# Designing a nanobody against an antibiotic biosynthesis monooxygenase

The target is antibiotic biosynthesis monooxygenase from a Crocinitomicaceae bacterium, possibly just one domain of it.

Target sequence: MSLTRIVKLSISSSEHLSFEQFFGENRKVILSFEGCKHVELLKSSGDVYFTYSIWDNETSLNAYRNSTPFERIWSKTKTFFSGKPEAWSLDKINYE

Starting nanobody, numbered sequentially rather than by an antibody scheme: QVQLVESGGGLVQPGGSLRLSCVDSRSLVGIYDNNWYRQAPGKERELVAALMKGGIINYADSVKGRFTISRDNAKNTVYLQMRDLKPEDTAVYYCNLEDPGNLSNSPWGQGTQVTVSS

Here is the predicted structure of the unmutated complex.
């Protein structure tokens, strides 16, 4: 029923803490959007991070992506990059 | 396929100016986010400037006040005006048109070399 959004980010090695702090300052803004159910940041042992979020549907995610808060957050997030970002919209496969 | 062609690079003296252009054959400049990145030899690629489709602009701290990003939708072109160039600005500069909803279809140009040296 819900949409899982995963974004892969490659963050410059000197910017890890600054990026983590910036994400922490803004995660509640993202979570406040109608239809956003979860937002978190995952760090690998290297320079790769993933943002993991859960949305009611594609429409809810698109409302965020087309918003001024998104443009502010994403435009700053890019300043931390050391590589090309990737993203996926995923359906959860449930096992019982 | 999106075709992005950068131009305007070259060799300049410190303190000089260059204007880079990026032409998009699919007329997406006014629709997508417009980015300039650079990569110097042995260094990580870094964002130089972003002009978001909604108009928000962000610059790397190292270029604020010296570089200006702009676009001309009628010409399908993104510009990077570089002033007061320094040796540390030496890099290959790449343009990128980005759709945050489909990052896998966010192509890069081939790059244009900027060299700042006496």
């Amino acid at each position: 029923m819900s949409l899982t959004r995963i974004v892969k980010l490659s963050i410059s090695s000197s910017e890890h803490l600054s990026f983590e702090q910036f994400f922490g300052e803004n995660r509640k803004v993202i979570l406040s959007f109608e239809g956003c159910k979860h937002v978190e940041l995952l760090k690998s042992s290297g320079d790769v991070y993933f943002t993991y979020s859960i949305w009611d549907n594609e429409t809810s995610l698109n409302a965020y992506r087309n918003s001024t808060p998104f443009e502010r957050i994403w435009s700053k997030t890019k300043t931390f990059f050391s590589g090309k970002p990737e993203a996926w919209s995923l359906d959860k496969i449930n096992y019982e | 396929q999106v075709q992005l062609v950068e131009s305007g690079g070259g060799l300049v003296q410190p303190g000089g100016s260059l204007r880079l252009s990026c032409v998009d054959s699919r007329s997406l400049v006014g629709i997508y986010d417009n980015n300039w990145y650079r990569q110097a030899p042995g260094k990580e690629r870094e964002l130089v400037a972003a002009l978001m489709k909604g108009g928000i602009i962000n610059y790397a701290d190292s270029v604020k006040g010296r570089f200006t990003i702009s676009r001309d939708n009628a010409k399908n072109t993104v510009y990077l005006q570089m002033r007061d160039l320094k040796p540390e600005d030496t890099a290959v500069y790449y343009c990128n048109l980005e759709d945050p909803g489909n990052l896998s279809n966010s192509p890069w140009g081939q790059g244009t070399q900027v060299t700042v040296s006496s």

Every structure and binding outcome described here is a computational prediction, not a measurement.

## 1. What does G54P + E98R + S104G do?

The baseline, meaning the best design so far, is the starting nanobody. Its Gly54 in CDR2 hydrogen-bonds through the backbone to target Glu71. In CDR3, Glu98 forms a salt bridge with target Lys78 and packs against and hydrogen-bonds to Trp74, while Ser104 grazes Lys84.

The variant is predicted to be very harmful and is dropped. No reliable binding pose emerges. Arginine may repel Lys78, and proline lacks a backbone NH, but their effects cannot be separated.

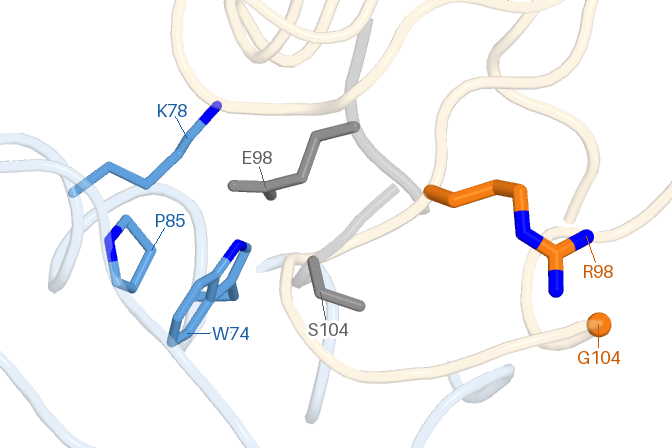
E98R and S104G near target Trp74, Lys78 and Pro85, with old side chains gray, new ones orange and target residues blue. Each close-up shows one of several predicted models, with close polar atoms joined by dashes; some don't hold up in repeat predictions, and the text doesn't count them.

## 2. How does M52K + I56Y + G101M fare?

In CDR2, Met52 rests against the target's helical Glu71, Trp74, Ser75 and Lys78, and Ile56 against Glu71 and Arg72. Gly101 in CDR3 brushes target Arg5 and Arg65.

These changes are predicted to be severely harmful, so the baseline stays. The complex cannot be modelled confidently. Positive charge near Lys78, or the added bulk, could be responsible.

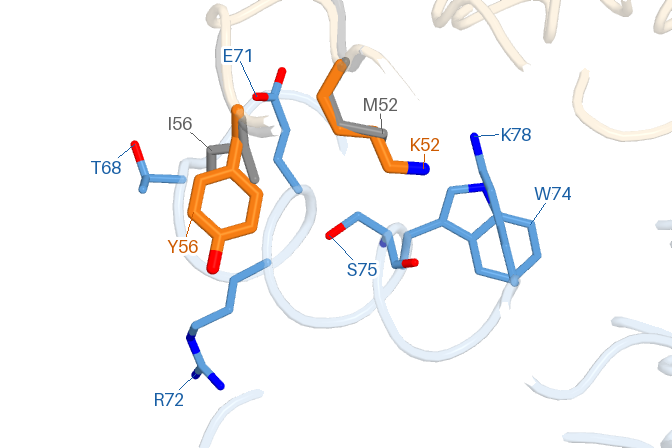
M52K and I56Y overlaid on the earlier pose, beside target Glu71, Arg72, Trp74 and Lys78.

## 3. What happens with S104N?

The binder's Ser104 has only a glancing contact with target Lys84.

The change is predicted to be helpful and joins the baseline. Asn104 packs against target Glu86 and hydrogen-bonds to the backbone of Ala87. Its longer side chain and amide group probably let it reach a strand backbone that serine does not.

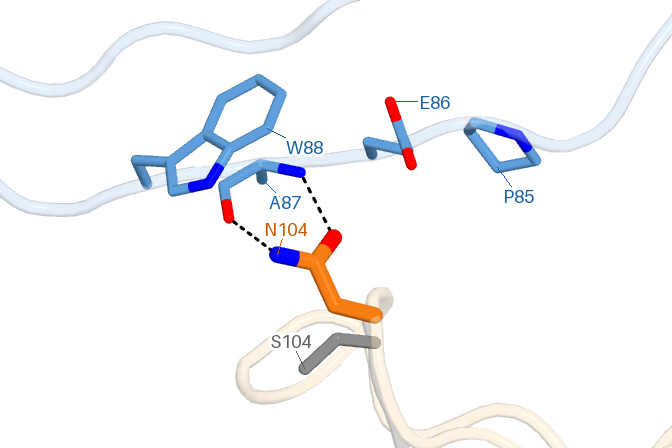
S104N beside target Pro85, Glu86, Ala87 and Trp88.

## 4. What comes of G55L + I56N?

Gly55 in CDR2 skims target Glu71, while Ile56 lies against Glu71 and Arg72.

The pair is predicted to be harmless, but brings no clear gain and is not kept. Leu55 stays marginal, and Asn56 hydrogen-bonds to Glu71. Binder Asn58 gains hydrogen bonds to target Ser75, while Met52 loses its packing on Trp74. New polar contacts may roughly offset lost packing.

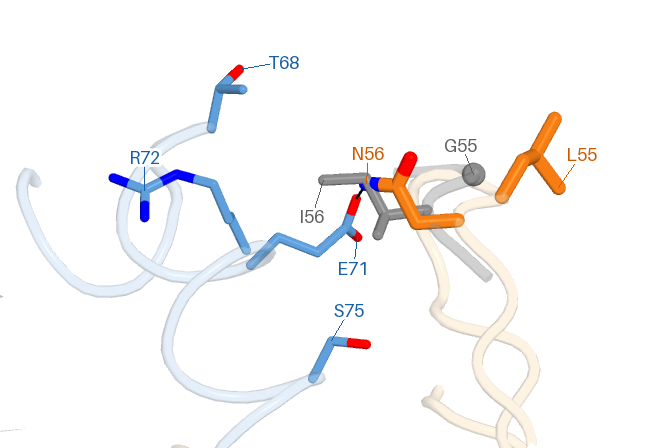
I56N and G55L near target Thr68, Glu71, Arg72 and Ser75.

## 5. How does G55F + N104L affect the design?

Binder Gly55 hardly meets target Glu71, whereas Asn104 engages Glu86 and the Ala87 backbone.

This combination is predicted to be very harmful and is discarded. Neither new residue keeps a stable target contact. Leucine's side chain cannot hydrogen-bond, so losing the link to Ala87 is a plausible cause, though Phe55 may contribute.

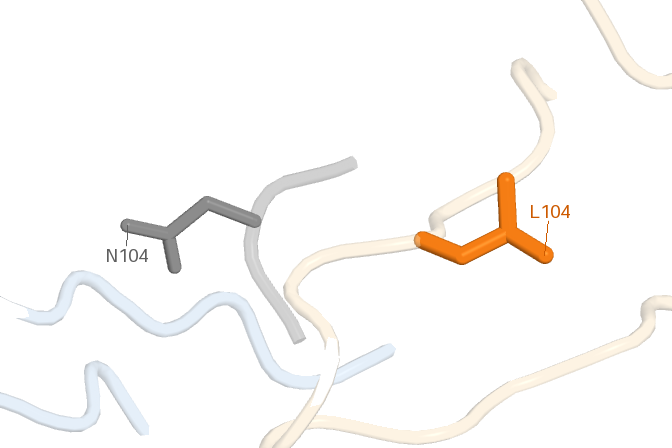
N104L with the old binder overlaid on the new pose, where no target residue is near enough to show.

## 6. What does I56D + E98D + G101S do?

Binder Ile56 packs against target Glu71 and Arg72, Glu98 holds Trp74 and Lys78, and Gly101 lies lightly against Arg5 and Arg65.

Together they are predicted to be harmful, and the baseline stands. Asp56 only grazes Glu71 and Ser75. Asp98 keeps the Lys78 salt bridge but loses Trp74, and Ser101 packs against Arg65. Thinner contact with the helix may explain the decline, but no single change can be blamed.

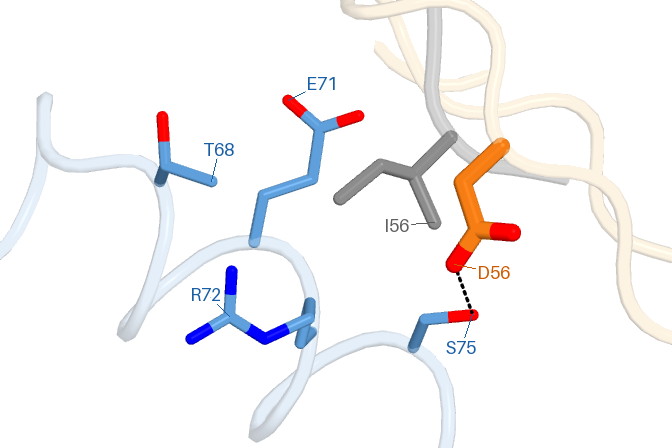
I56D near target Thr68, Glu71, Arg72 and Ser75.

## 7. What happens with A50D + P100R?

Ala50 in CDR2 just reaches target Lys78. Pro100 in CDR3 rests on target Arg65 and Phe70, with a backbone hydrogen bond to Arg5.

The variant is predicted to be harmless, with no real advantage, and is not adopted. Asp50 forms a salt bridge with Lys78 and a hydrogen bond with Ser75. Arg100 pairs with Glu71, retains the packing, and hydrogen-bonds to the Arg65 backbone instead of Arg5. The cost of stripping water from these charges may cancel their benefit.

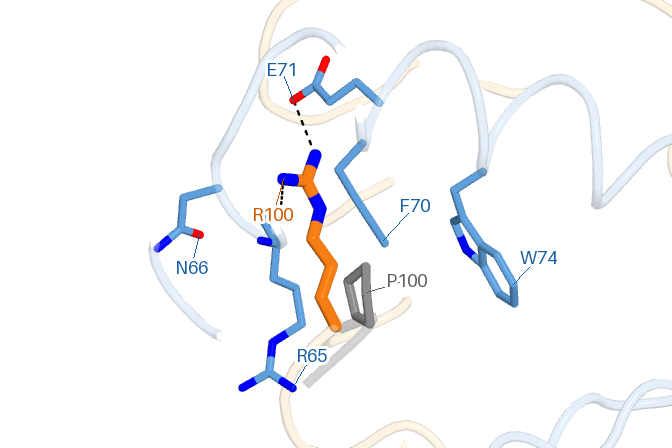
P100R among target Arg65, Asn66, Phe70, Glu71 and Trp74.

## 8. How does M52Y + P100A fare?

Binder Met52 sits against target Glu71, Trp74 and Ser75, while Pro100 contacts Arg5, Arg65 and Phe70.

The changes are predicted to be strongly harmful and are dropped. No dependable pose is found. A rigid ring may fit the helix less well than flexible methionine, and alanine may loosen CDR3.

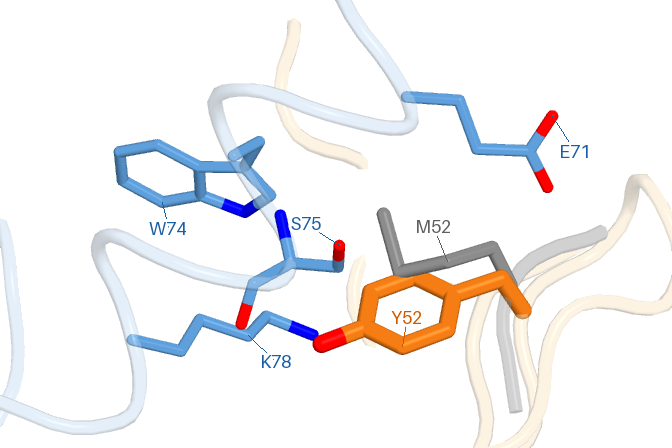
M52Y beside target Glu71, Trp74, Ser75 and Lys78.

## 9. What comes of N58G + E98D?

Asn58 in CDR2 packs against target Ser75, and binder Glu98 engages both Trp74 and Lys78.

This pair is predicted to be helpful, and both changes are carried forward. Gly58 only brushes Ser75 and Thr79, while Asp98 keeps the salt bridge without contacting Trp74. Hydrogen bonds appear from the backbones of binder Leu47 and Ser106 to target Phe81 and Lys84, respectively. Smaller side chains may let the nanobody settle against this target loop. Asp98 also appeared in variant 6, so its value may depend on its neighbors.

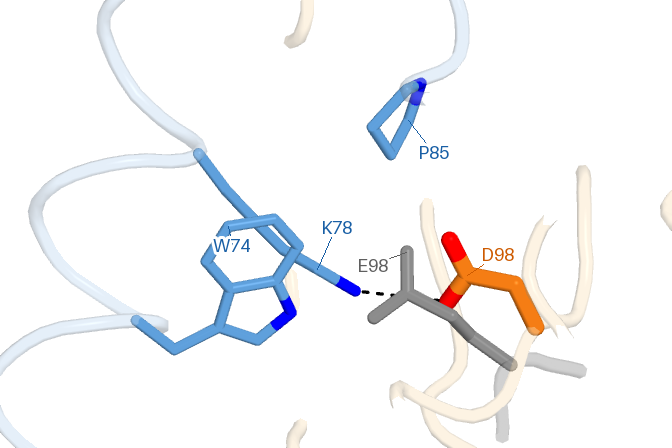
E98D near target Trp74, Lys78 and Pro85.

## 10. What does M52E do?

The binder's Met52 lies across target Glu71, Trp74, Ser75 and Lys78.

On its own, this change is predicted to be very harmful, and methionine stays. Glu52 gains a salt bridge with Lys78 and still touches Ser75, but loses Glu71 and Trp74. Nonpolar packing seems to matter more here than another charge pair, especially as binder Asp33 and Asp98 already partner Lys78.

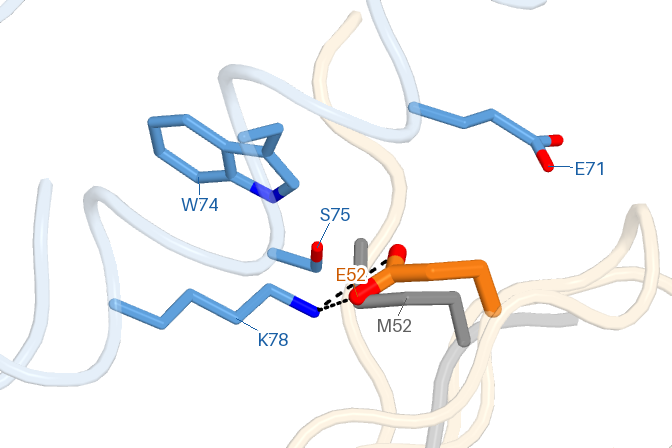
M52E beside target Glu71, Trp74, Ser75 and Lys78.

## 11. How does M52L + I56D + G101S affect the design?

Binder Met52 covers target Glu71, Trp74, Ser75 and Lys78. Ile56 meets Glu71 and Arg72, and Gly101 grazes Arg65.

The variant is predicted to be helpful and becomes the baseline. Leu52 preserves the packing on Glu71, Trp74 and Ser75, while binder Ala50 now packs against Lys78. Asp56 lies against Glu71 and hydrogen-bonds to it through the backbone, despite their like charges. Ser101 remains peripheral.

Leucine may seat CDR2 better, but the credit cannot be divided. I56D and G101S were also part of variant 6, which suggests that context matters.

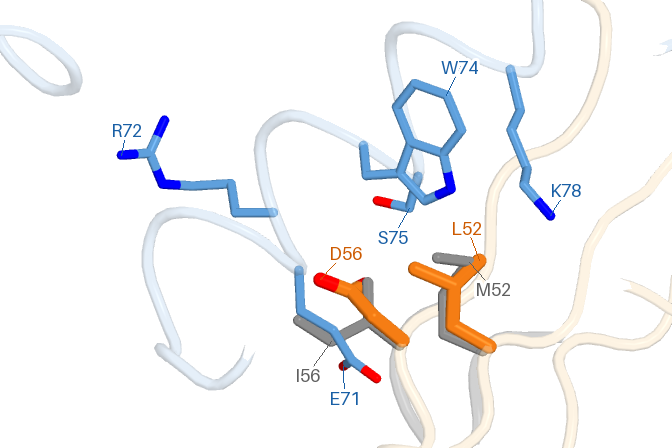
M52L and I56D against target Glu71, Arg72, Trp74, Ser75 and Lys78.

## 12. What happens with L52F + S101D + L103F?

Binder Leu52 packs against target Glu71, Trp74 and Ser75. In CDR3, Ser101 skims Arg65, and Leu103 nestles against Trp74, Pro85 and Glu86.

The three changes are predicted to be severely harmful and are discarded. The binder's placement becomes uncertain. Both leucines contact Trp74, so two larger rings may crowd it, although Asp101 could also play a part.

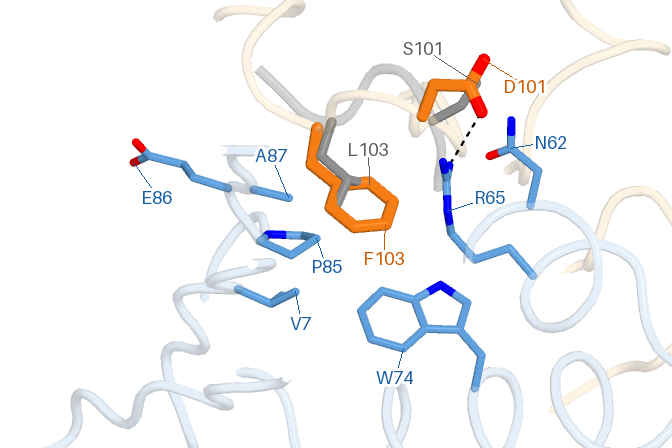
L103F and S101D near target Val7, Arg65, Trp74, Pro85 and Glu86.

## 13. How does G58N + L103I fare?

Binder Gly58 lightly contacts target Ser75 and Thr79, and Leu103 packs against Trp74, Pro85 and Glu86.

This pair is predicted to be very harmful, leaving the baseline unchanged. No convincing pose results. Restoring asparagine may undo the earlier settling, or isoleucine, which branches closer to the backbone, may fit leucine's site poorly.

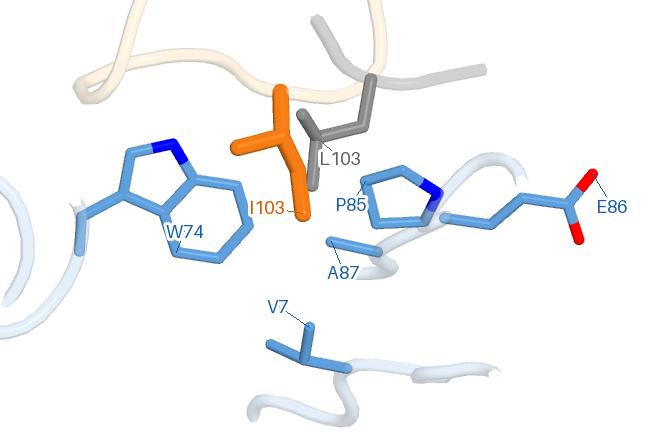
L103I near target Val7, Trp74, Pro85, Glu86 and Ala87.

## 14. What does D33T + A50F + G54L do?

Asp33 in CDR1 forms a salt bridge with target Lys78, against which binder Ala50 also packs. The binder's Gly54 backbone hydrogen-bonds to target Glu71.

The combination is predicted to be strongly harmful and is not kept. It yields no trustworthy complex. Threonine removes a charge partner of Lys78, and the other changes add bulk where space may be tight.

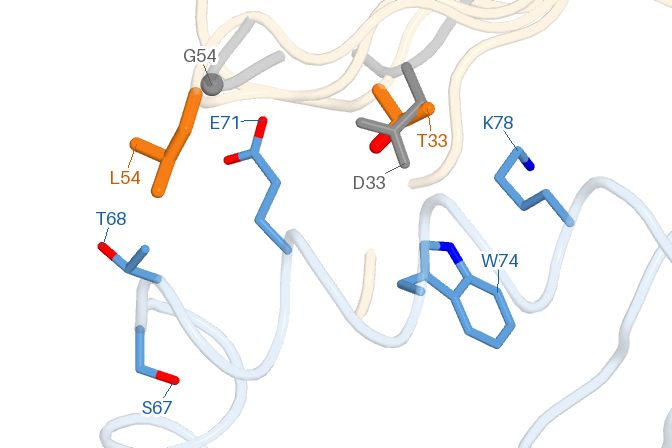
G54L and D33T near target Thr68, Glu71, Trp74 and Lys78.

## 15. What comes of G55Q + D56E + Y59H?

In CDR2, Gly55 brushes target Glu71, Asp56 packs against and hydrogen-bonds to it, and Tyr59 grazes target Thr79.

The variant is predicted to be very harmful and is dropped. Its pose is unresolved, and the old contacts offer little explanation. The longer Glu56 might bring negative charge nearer to Glu71.

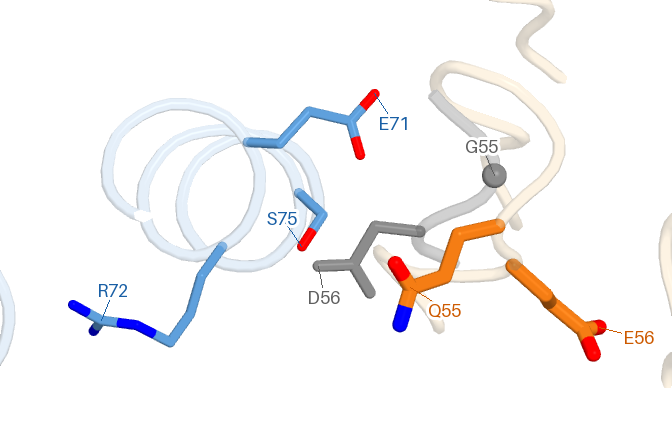
D56E and G55Q overlaid on the earlier pose, beside target Glu71, Arg72 and Ser75.

## 16. How does L52V + G55K affect the design?

Binder Leu52 spans target Glu71, Trp74 and Ser75, while Gly55 sits at the edge of Glu71.

These changes are predicted to be severely harmful, so neither is retained. Val52 reaches Trp74 and Ser75 but not Glu71, and Lys55 finds no lasting partner. Backbone hydrogen bonds disappear from binder Gly54 and Asp56 to Glu71, and from Pro100 to target Arg5. Valine may be too short, or lysine may reshape the loop.

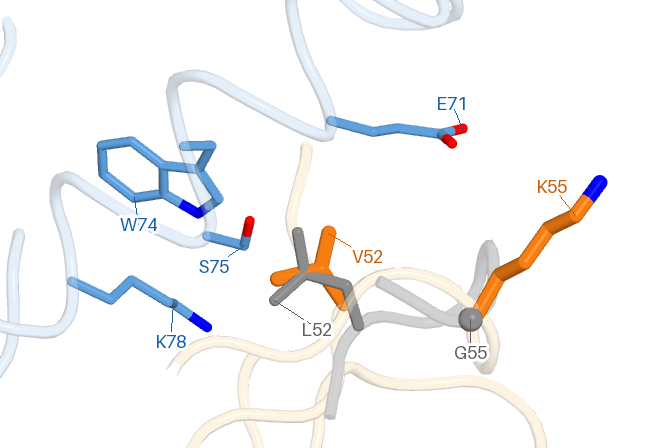
L52V and G55K near target Glu71, Trp74, Ser75 and Lys78.

## 17. What happens with D98R?

The binder's Asp98 forms a salt bridge with target Lys78.

This single change is predicted to be very harmful, and aspartate stays. No credible pose remains. A long, positive side chain probably replaces attraction to Lys78 with repulsion, which also fits the E98R change in variant 1.

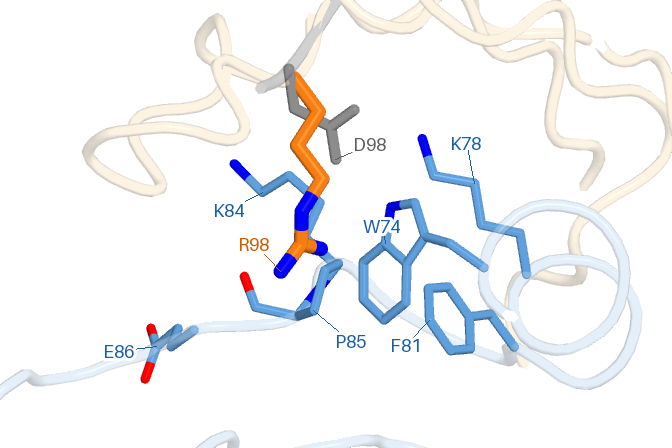
D98R overlaid on the earlier pose, near target Trp74, Lys78, Phe81, Lys84 and Pro85.

## The resulting design and what the target wants

The best design overall is variant 11, carrying M52L + I56D + N58G + E98D + G101S + S104N. It is predicted to be far better than the start, with a confidently modelled interface.

Final sequence: QVQLVESGGGLVQPGGSLRLSCVDSRSLVGIYDNNWYRQAPGKERELVAALLKGGDIGYADSVKGRFTISRDNAKNTVYLQMRDLKPEDTAVYYCNLDDPSNLNNSPWGQGTQVTVSS

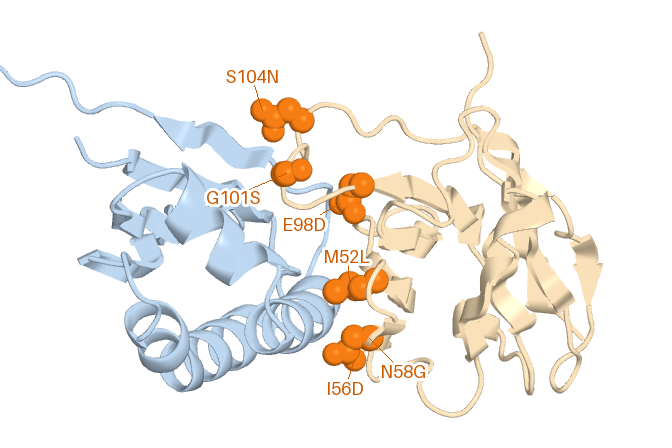
The final complex, with the target pale blue, the binder pale orange and side chains that differ from the start as orange spheres.

The predictions favor a binder that surrounds target Lys78 with acidic and polar partners, here Asp33, Asn35 and Asp98, and covers target Trp74 with medium-sized nonpolar side chains, here Leu52 and Leu103. They also favor an amide at binder position 104 to reach the Ala87 backbone. The binder backbone contributes too, linking Gly54 and Asp56 to target Glu71, Pro100 to Arg5, Leu47 to Phe81 and Ser106 to Lys84. Small residues at binder positions 50, 54, 55 and 58 accompany the best result, though none is tested alone.

The clearest things to avoid, according to the predictions, are arginine at binder position 98 and glutamate at 52. Aromatic rings at 52 or 103 also look unfavorable, but appear only alongside other changes. Extra salt bridges bring no predicted gain in these variants, so preserving the fit around Trp74 and Lys78 comes first.